# Fitting a nanobody to a Streptomyces DUF3179 protein

This site posed a problem of mixed chemistry. Aromatic and aliphatic side chains lay close to charged ones and to exposed backbone, so a binder had to cover greasy surface without burying polar groups unpartnered. The target was a DUF3179 domain-containing protein from Streptomyces, possibly just one domain of it, and the binder was a nanobody.

Target sequence: MLARDRSGRLADKDVVVGVRRGPHRLAISKERIEREGSVRAELGGAPVTVRWDRNLGTARSARDSDRDPAEAFDAMWFAWYAFYPDTRVLP

Starting nanobody: QVQLQESGGGLVQAGGSLRLSCAVSGIDVRYATVYWYRQAPGKQRELVAIILNQNFTEYADSAKGRFTISRDNTKNTVYLQMDNLKPEDTAVYYCNALRRNSEYWGQGTQVTVSS

Predicted structure:
Amino acid sequence: MLARDRSGRLADKDVVVGVRRGPHRLAISKERIEREGSVRAELGGAPVTVRWDRNLGTARSARDSDRDPAEAFDAMWFAWYAFYPDTRVLP
Amino acid sequence: QVQLQESGGGLVQAGGSLRLSCAVSGIDVRYATVYWYRQAPGKQRELVAIILNQNFTEYADSAKGRFTISRDNTKNTVYLQMDNLKPEDTAVYYCNALRRNSEYWGQGTQVTVSS
């Protein structure tokens, strides 16, 4: 059985951009990234930036350092949380 | 127009294998997140596997070690390889794609595992 988020911080079918760097996971509201153009956060002790790409209709991670690059993916919130319940969240 | 078409279901003996295909048209599967769900009679639909890219896949506990999701970008197709099948795997299997904030569903393919 898959874990469910009961906090109400995002609806199950909201789309997030999920960010992965090593064992660390962050979910950022896709609507927020589109609205703001880019979002910067801390992930695993290092910064990560995701930027809106109009041509792709989603966000891509940007290099903030020479360390391991973060990977970014679209997902529905319920699925991201089900597999990564310890994810950080920027609604 | 976006369409997802599942195929590869059927009747198989316990311990056998099947490969399901989800042929996608109208969107590039490279930029979609693809899910496999299943729904057994009298049960709620459940998520089985997700592929974000070839190196970023996750599986429900019931599928781990037996099922493998993969993607062939040249054929615009996602697969679910199901090995060591059990009667409790009997269900209709659905693929679902997320692209540009829209979900797209296939019609499902029946998998029946006899003991």
């Amino acid at each position: 059985m898959l874990a469910r988020d009961r906090s109400g911080r995002l609806a199950d079918k909201d789309v997030v951009v999920g960010v992965r760097r090593g064992p660390h996971r962050l979910a950022i509201s896709k609507e927020r990234i589109e609205r703001e153009g880019s979002v910067r956060a801390e992930l695993g002790g290092a910064p990560v930036t995701v930027r809106w790409d109009r041509n792709l209709g989603t966000a891509r991670s940007a290099r903030d350092s020479d360390r391991d690059p973060a990977e970014a993916f679209d997902a529905m919130w319920f699925a991201w949380y089900a597999f990564y319940p310890d994810t950080r969240v920027l609604p | 127009q976006v369409q997802l078409q599942e195929s590869g279901g059927g009747l198989v003996q316990a311990g056998g294998s099947l490969r399901l295909s989800c042929a996608v048209s109208g969107i590039d599967v490279r930029y979609a997140t693809v899910y496999w769900y299943r729904q057994a009679p009298g049960k709620q639909r459940e998520l089985v596997a997700i592929i974000l890219n070839q190196n970023f896949t996750e599986y429900a506990d019931s599928a781990k070690g037996r099922f493998t999701i993969s993607r062939d970008n040249t054929k615009n197709t996602v697969y679910l390889q199901m090995d060591n099948l059990k009667p409790e795997d009997t269900a209709v299997y659905y693929c679902n794609a997320l692209r540009r904030n829209s979900e797209y569903w296939g019609q499902g393919t029946q998998v029946t595992v006899s003991s």

All structures were computed, and every verdict on binding came from a prediction about the interface rather than a measurement. Each step altered the parent sequence, the best design up to that point. Swapped residues always belonged to the binder, and numbering ran sequentially along each chain rather than by an antibody scheme.

## Step 1: tyrosine 35 to glutamate, glutamate 58 to tryptophan

Tyr35 in CDR1 lay against target Met76 and Ala79 and hydrogen-bonded to the Met76 backbone. Glu58 in CDR2 touched target Phe83 and Tyr84, hydrogen-bonding to the latter. The pair of swaps was computed to be strongly unfavorable and was dropped.

No reliable binding arrangement emerged. A charge against nonpolar surface or the loss of a hydrogen bond at 58 could have been responsible.

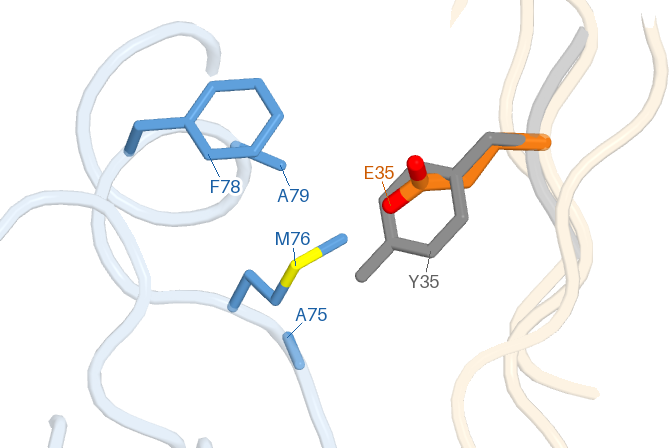
Tyrosine 35 to glutamate, overlaid on the earlier pose near target Met76, Phe78 and Ala79, with the old side chain gray, the new one orange and target residues blue. Only one of the repeated predictions is pictured each time, with dashes for its possible hydrogen bonds; the text goes by what most predictions agree on, which may be fewer bonds.

## Step 2: isoleucine 50 to tryptophan, asparagine 55 to glutamate

In CDR2, Ile50 rested on target Phe83, while binder Asn55 had no consistent partner. This variant badly underperformed the parent sequence in silico.

Trp50 reached target Ala75, Ala79, Trp80, Phe83 and Tyr84, and Glu55 grazed Arg20. Binder Glu103 lost its packing on target Lys13. Despite its wider reach, the indole may have crowded the interface, although neither swap was tested alone.

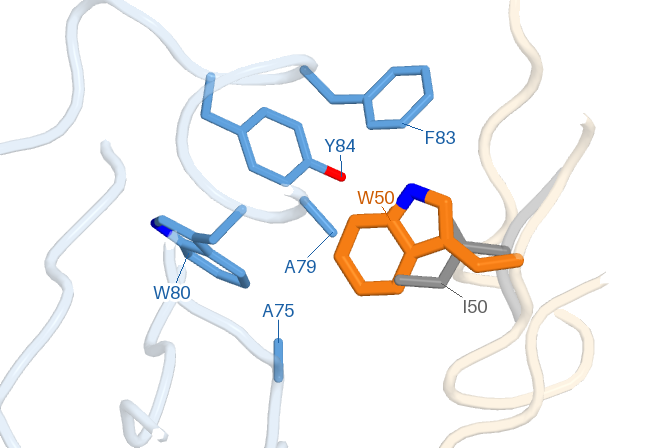
Isoleucine 50 to tryptophan, with target Ala75, Ala79, Trp80, Phe83 and Tyr84.

## Step 3: leucine 52 to phenylalanine

Leu52 in CDR2 leaned on target Phe73. Replacing it was computed to be favorable, and Phe52 entered the parent sequence.

The ring kept Phe73 and added target Trp80, though binder Glu103 stopped packing on Lys13. A flat aromatic face probably spanned the two target rings better than a branched chain could.

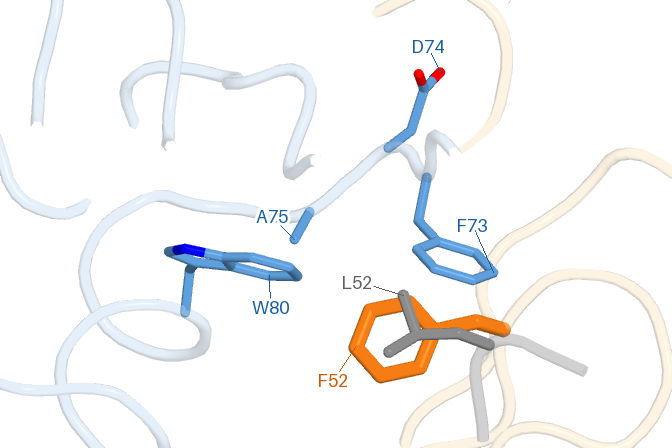
Leucine 52 to phenylalanine, with target Phe73, Asp74, Ala75 and Trp80.

## Step 4: asparagine 101 to glutamate

Asn101 in CDR3 touched target Val15 and Lys30 and hydrogen-bonded to the lysine. The swap was computed to be roughly neutral and was not kept.

Glu101 formed a salt bridge with Lys30 but also approached target Glu34. Attraction and repulsion may have cancelled.

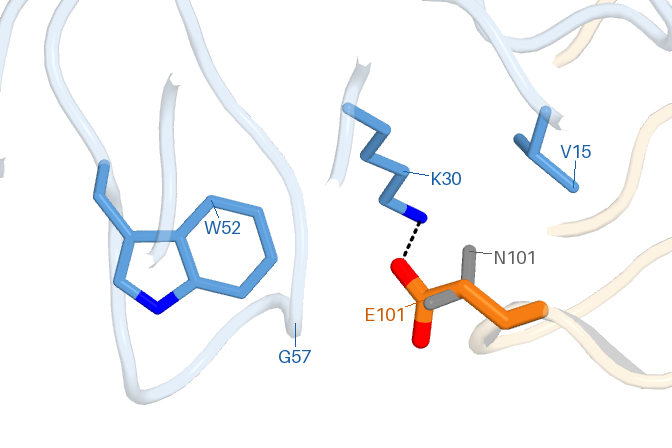
Asparagine 101 to glutamate, with target Val15, Lys30, Trp52 and Gly57.

## Step 5: tyrosine 31 to glutamine, phenylalanine 52 to tyrosine

Tyr31 in CDR1 lay on target Leu56, and Phe52 on Phe73 and Trp80. Together the swaps underperformed in silico, so the parent sequence stood.

Tyr52 retained both aromatic partners, whereas Gln31 only brushed Leu56. Losing the ring's cover over that leucine was a plausible cost.

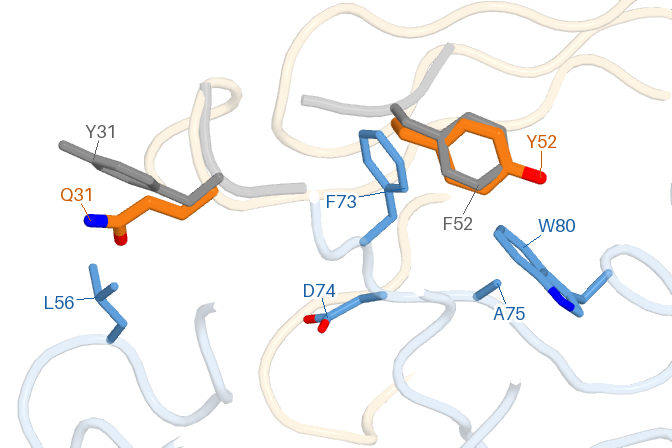
Phenylalanine 52 to tyrosine and tyrosine 31 to glutamine, with target Leu56, Phe73 and Trp80.

## Step 6: phenylalanine 52 to tyrosine

Here only Phe52, the partner of target Phe73 and Trp80, was changed. The variant performed about as well as its parent in silico, and Phe52 stayed.

Tyr52 made the same contacts, so the hydroxyl appeared tolerated. This pointed to Gln31, alone or in combination, as the liability in step 5.

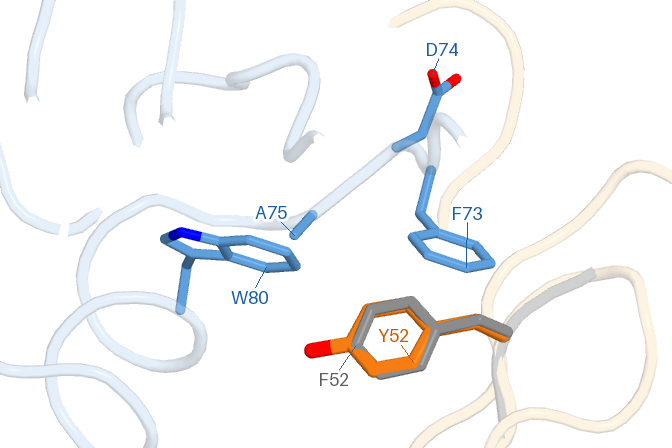
Phenylalanine 52 to tyrosine, with target Phe73, Asp74, Ala75 and Trp80.

## Step 7: glutamine 54 to lysine, asparagine 101 to phenylalanine

Gln54 in CDR2 scarcely reached target Glu71, while Asn101 touched Val15 and hydrogen-bonded to Lys30. The double swap outperformed the parent sequence in silico, and both changes were carried forward.

Lys54 hydrogen-bonded to the target's Ala72 backbone and lay along Phe73. Phe101 settled against target Lys30, Glu31, Glu34 and Trp52. Binder Arg100 traded a hydrogen bond to the target's Asn55 backbone for one between its own backbone and Lys30, and binder Asn53 shifted from Phe73 to Asp74.

Long charged side chains have nonpolar stems, which may have given the new ring a surface to cover. The credit could not be divided between the swaps.

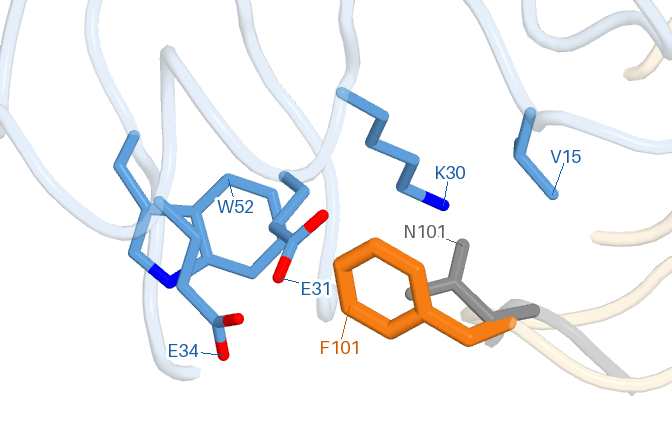
Asparagine 101 to phenylalanine, with target Val15, Lys30, Glu31, Glu34 and Trp52.

## Step 8: aspartate 28 to isoleucine

Asp28 in CDR1 made no lasting contact with the target. Its replacement was computed to make little difference and was set aside.

Ile28 found no partner either, which probably explained the indifference, although binder Glu103 regained its packing on target Lys13.

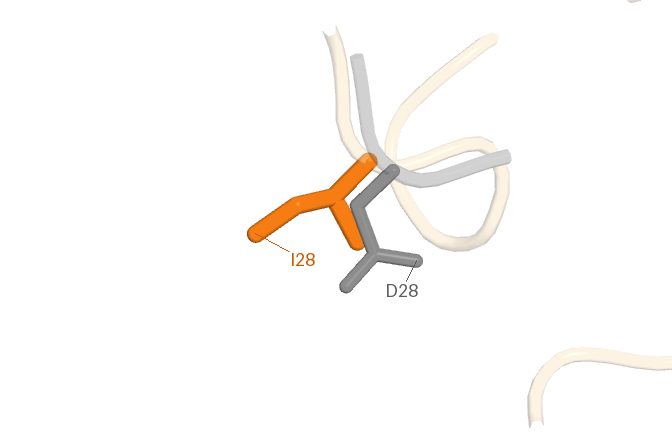
Aspartate 28 to isoleucine, with no target residue near enough to draw.

## Step 9: leucine 98 to tyrosine, phenylalanine 101 to leucine

In CDR3, Leu98 nestled against target Val15, Asp74 and Ala75, and Phe101 against Lys30, Glu31, Glu34 and Trp52. Changing both was computed to be highly unfavorable.

Neither new residue held a stable contact, and the bond from binder Arg100's backbone to Lys30 disappeared. Tyrosine may have been too large at 98, or leucine too small at 101, to keep the loop seated.

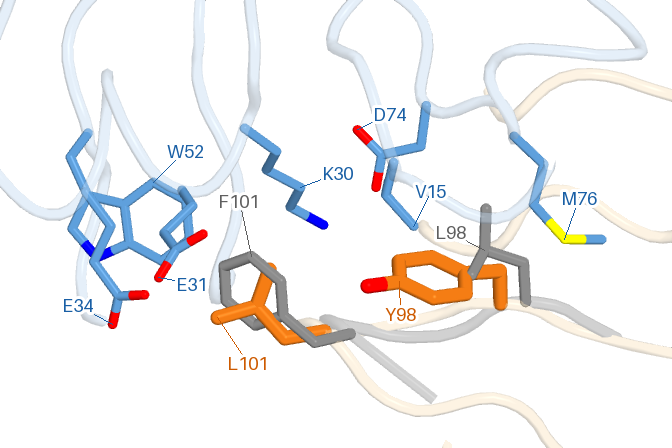
Leucine 98 to tyrosine and phenylalanine 101 to leucine, with target Val15, Lys30, Glu34, Trp52 and Asp74.

## Step 10: phenylalanine 56 to tyrosine

Phe56 in CDR2 contacted target Arg20 and Phe73. In silico the tyrosine variant roughly matched the parent sequence, which was retained.

Tyr56 kept those contacts and added hydrogen bonds to target Arg25 and Tyr84. Such bonds replace ones made with water, perhaps leaving little net gain.

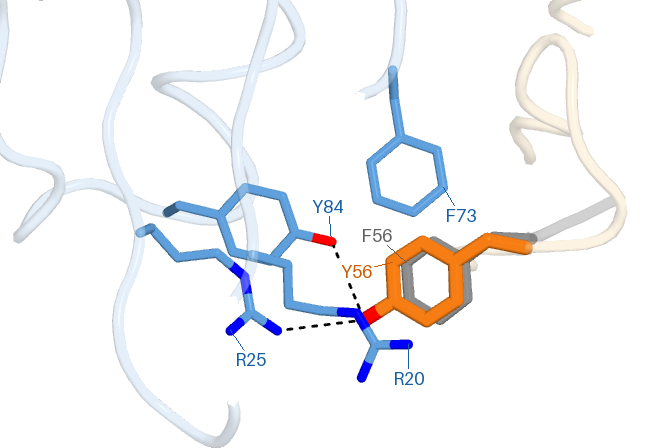
Phenylalanine 56 to tyrosine, with target Arg20, Arg25, Phe73 and Tyr84.

## Step 11: arginine 100 to tryptophan

Arg100 in CDR3 touched target Gly57 and bonded to Lys30 through its own backbone. The computed effect was negligible, and arginine remained.

Trp100 preserved both interactions, though binder Lys54 lost its bond to Ala72 and Asn53 left Asp74. The position seemed to contribute mainly through its backbone.

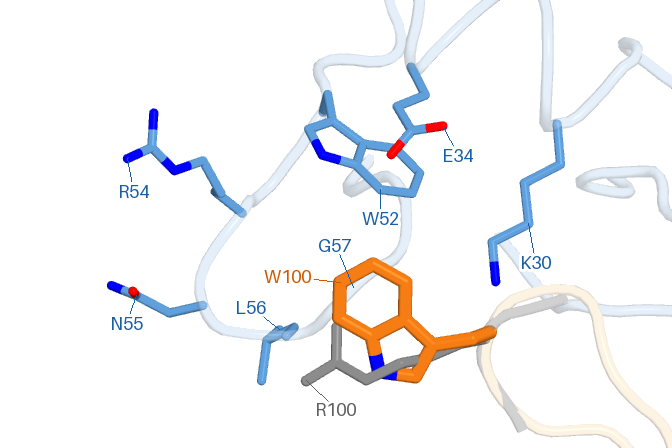
Arginine 100 to tryptophan, with target Lys30, Glu34, Trp52, Leu56 and Gly57.

## Step 12: tyrosine 31 to glycine, phenylalanine 52 to isoleucine

Tyr31 by now only skimmed target Leu56, while Phe52 still spanned Phe73 and Trp80. These swaps underperformed by a wide margin in silico.

The complex could not be modelled with confidence. Isoleucine removed the ring favored in step 3, and glycine may have loosened CDR1, so either could have contributed.

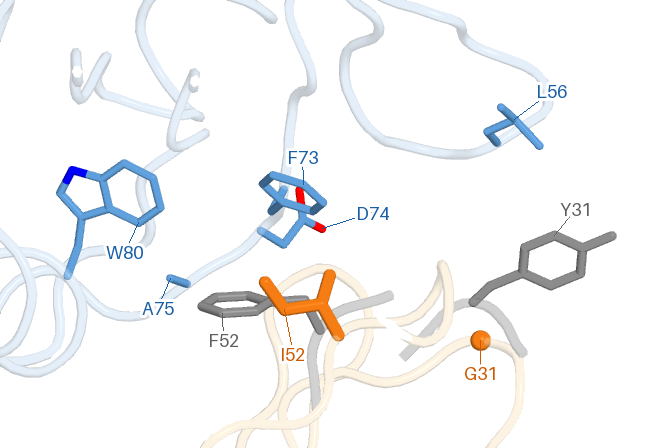
Phenylalanine 52 to isoleucine and tyrosine 31 to glycine, with target Leu56, Phe73 and Trp80.

## Step 13: arginine 99 to serine, phenylalanine 101 to glutamate

Arg99 in CDR3 hydrogen-bonded to the backbone of target Leu56, and Phe101 covered the patch around Lys30 and Trp52. The combination was computed to be very unfavorable.

Ser99 lost touch with the target. Glu101 contacted Val15 and Lys30 and sat near the like-charged Glu34, this time without a salt bridge. Glutamate had matched asparagine in step 4, so the missing ring or the missing Arg99 bond seemed likelier causes than charge alone.

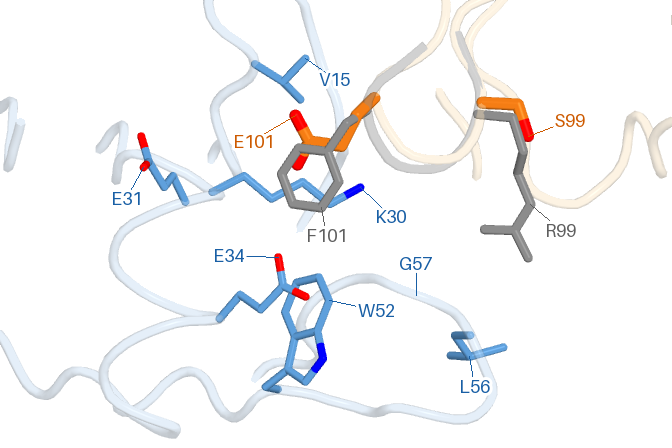
Phenylalanine 101 to glutamate and arginine 99 to serine, with target Lys30, Glu34, Trp52 and Leu56.

## Step 14: phenylalanine 101 to tyrosine

Phe101, lying against target Lys30, Glu31, Glu34 and Trp52, was swapped on its own. The result was on a par with the parent sequence in silico, and phenylalanine was kept.

Tyr101 touched Val15, Lys30 and Glu31 and hydrogen-bonded to Glu34 and the Lys30 backbone. Those bonds may have offset the lost contact with target Trp52.

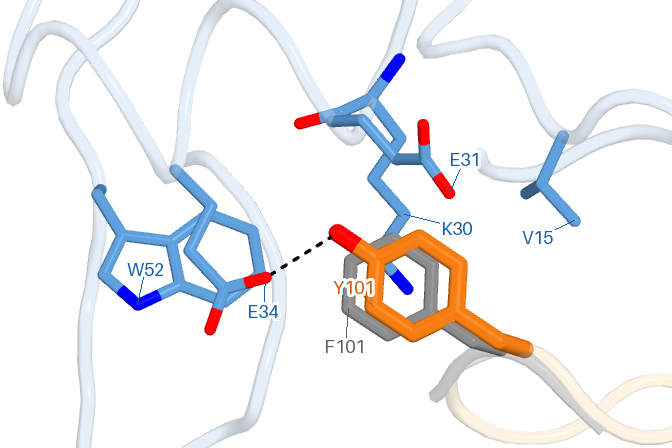
Phenylalanine 101 to tyrosine, with target Val15, Lys30, Glu31, Glu34 and Trp52.

## Step 15: tyrosine 59 to aspartate, phenylalanine 101 to histidine

Tyr59 in CDR2 made only glancing contact with target Phe83, and Phe101 occupied its patch by Lys30 and Trp52. The variant underperformed severely in silico.

Asp59 still grazed Phe83, but His101 kept only Lys30. The smaller, more polar ring may have covered the patch poorly, though an effect of Asp59 on the nanobody's own structure could not be excluded.

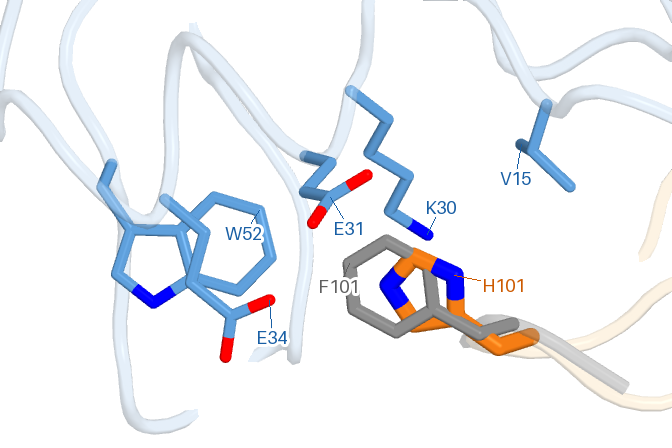
Phenylalanine 101 to histidine, with target Val15, Lys30, Glu31, Glu34 and Trp52.

## Step 16: tyrosine 35 to tryptophan, phenylalanine 56 to leucine

Tyr35 touched target Met76 and hydrogen-bonded to its backbone, while Phe56 lay against Arg20 and Phe73. This pair was computed to be favorable, and both swaps were adopted.

Trp35 gave up the hydrogen bond but contacted both Met76 and Phe78. Binder Leu56 kept only Phe73. Broader nonpolar cover by the indole was a plausible reason, though neither swap was isolated.

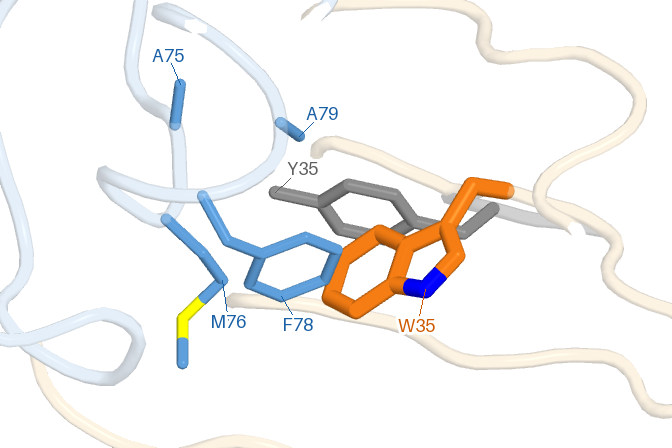
Tyrosine 35 to tryptophan, with target Ala75, Met76, Phe78 and Ala79.

## The resulting design

The best design carried Trp35, Phe52, Lys54, Leu56 and Phe101. It far outperformed the starting nanobody in silico, and its interface was predicted with confidence.

Final nanobody: QVQLQESGGGLVQAGGSLRLSCAVSGIDVRYATVWWYRQAPGKQRELVAIIFNKNLTEYADSAKGRFTISRDNTKNTVYLQMDNLKPEDTAVYYCNALRRFSEYWGQGTQVTVSS

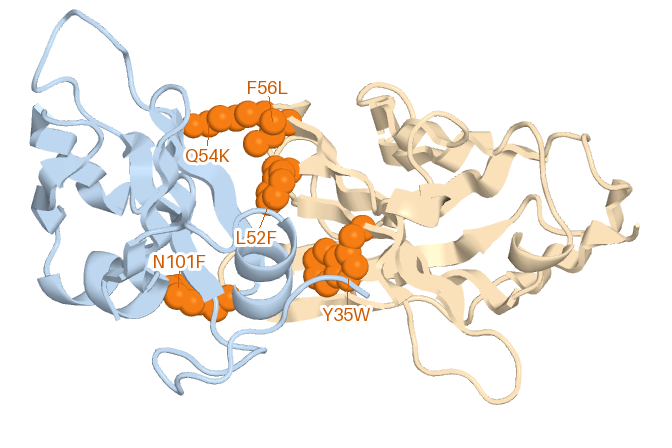
The whole final complex, with the target pale blue, the binder pale orange and side chains that differ from the start as orange spheres.

## What this target wanted from a binder

The predictions favored aromatic cover in three places: phenylalanine or tyrosine at binder position 52 against target Phe73 and Trp80, either ring at 101 beside Lys30 and Glu31, and tryptophan at 35 against Met76 and Phe78. Evidence was cleanest at 52, because the other gains came in paired swaps. Aliphatic residues completed the modelled core, with binder Leu47 and Ile50 on Phe83, Leu56 on Phe73, and Leu98 on Val15 and Ala75.

Polar binder residues served as anchors. Thr33, Asn53, Lys54 and Arg99 hydrogen-bonded to target backbone, Glu58 bonded to Tyr84, and Glu103 paired with Lys13. Positions 28 and 100 tolerated very different side chains.

The predictions disfavored designs with extra bulk at 50 or 98, glutamate at 35 together with tryptophan at 58, or the loss of the ring at 31, 52 or Phe101's position to a smaller or more polar residue, although all these warnings rested on double swaps. Added hydrogen bonds or a salt bridge alone brought no clear predicted gain.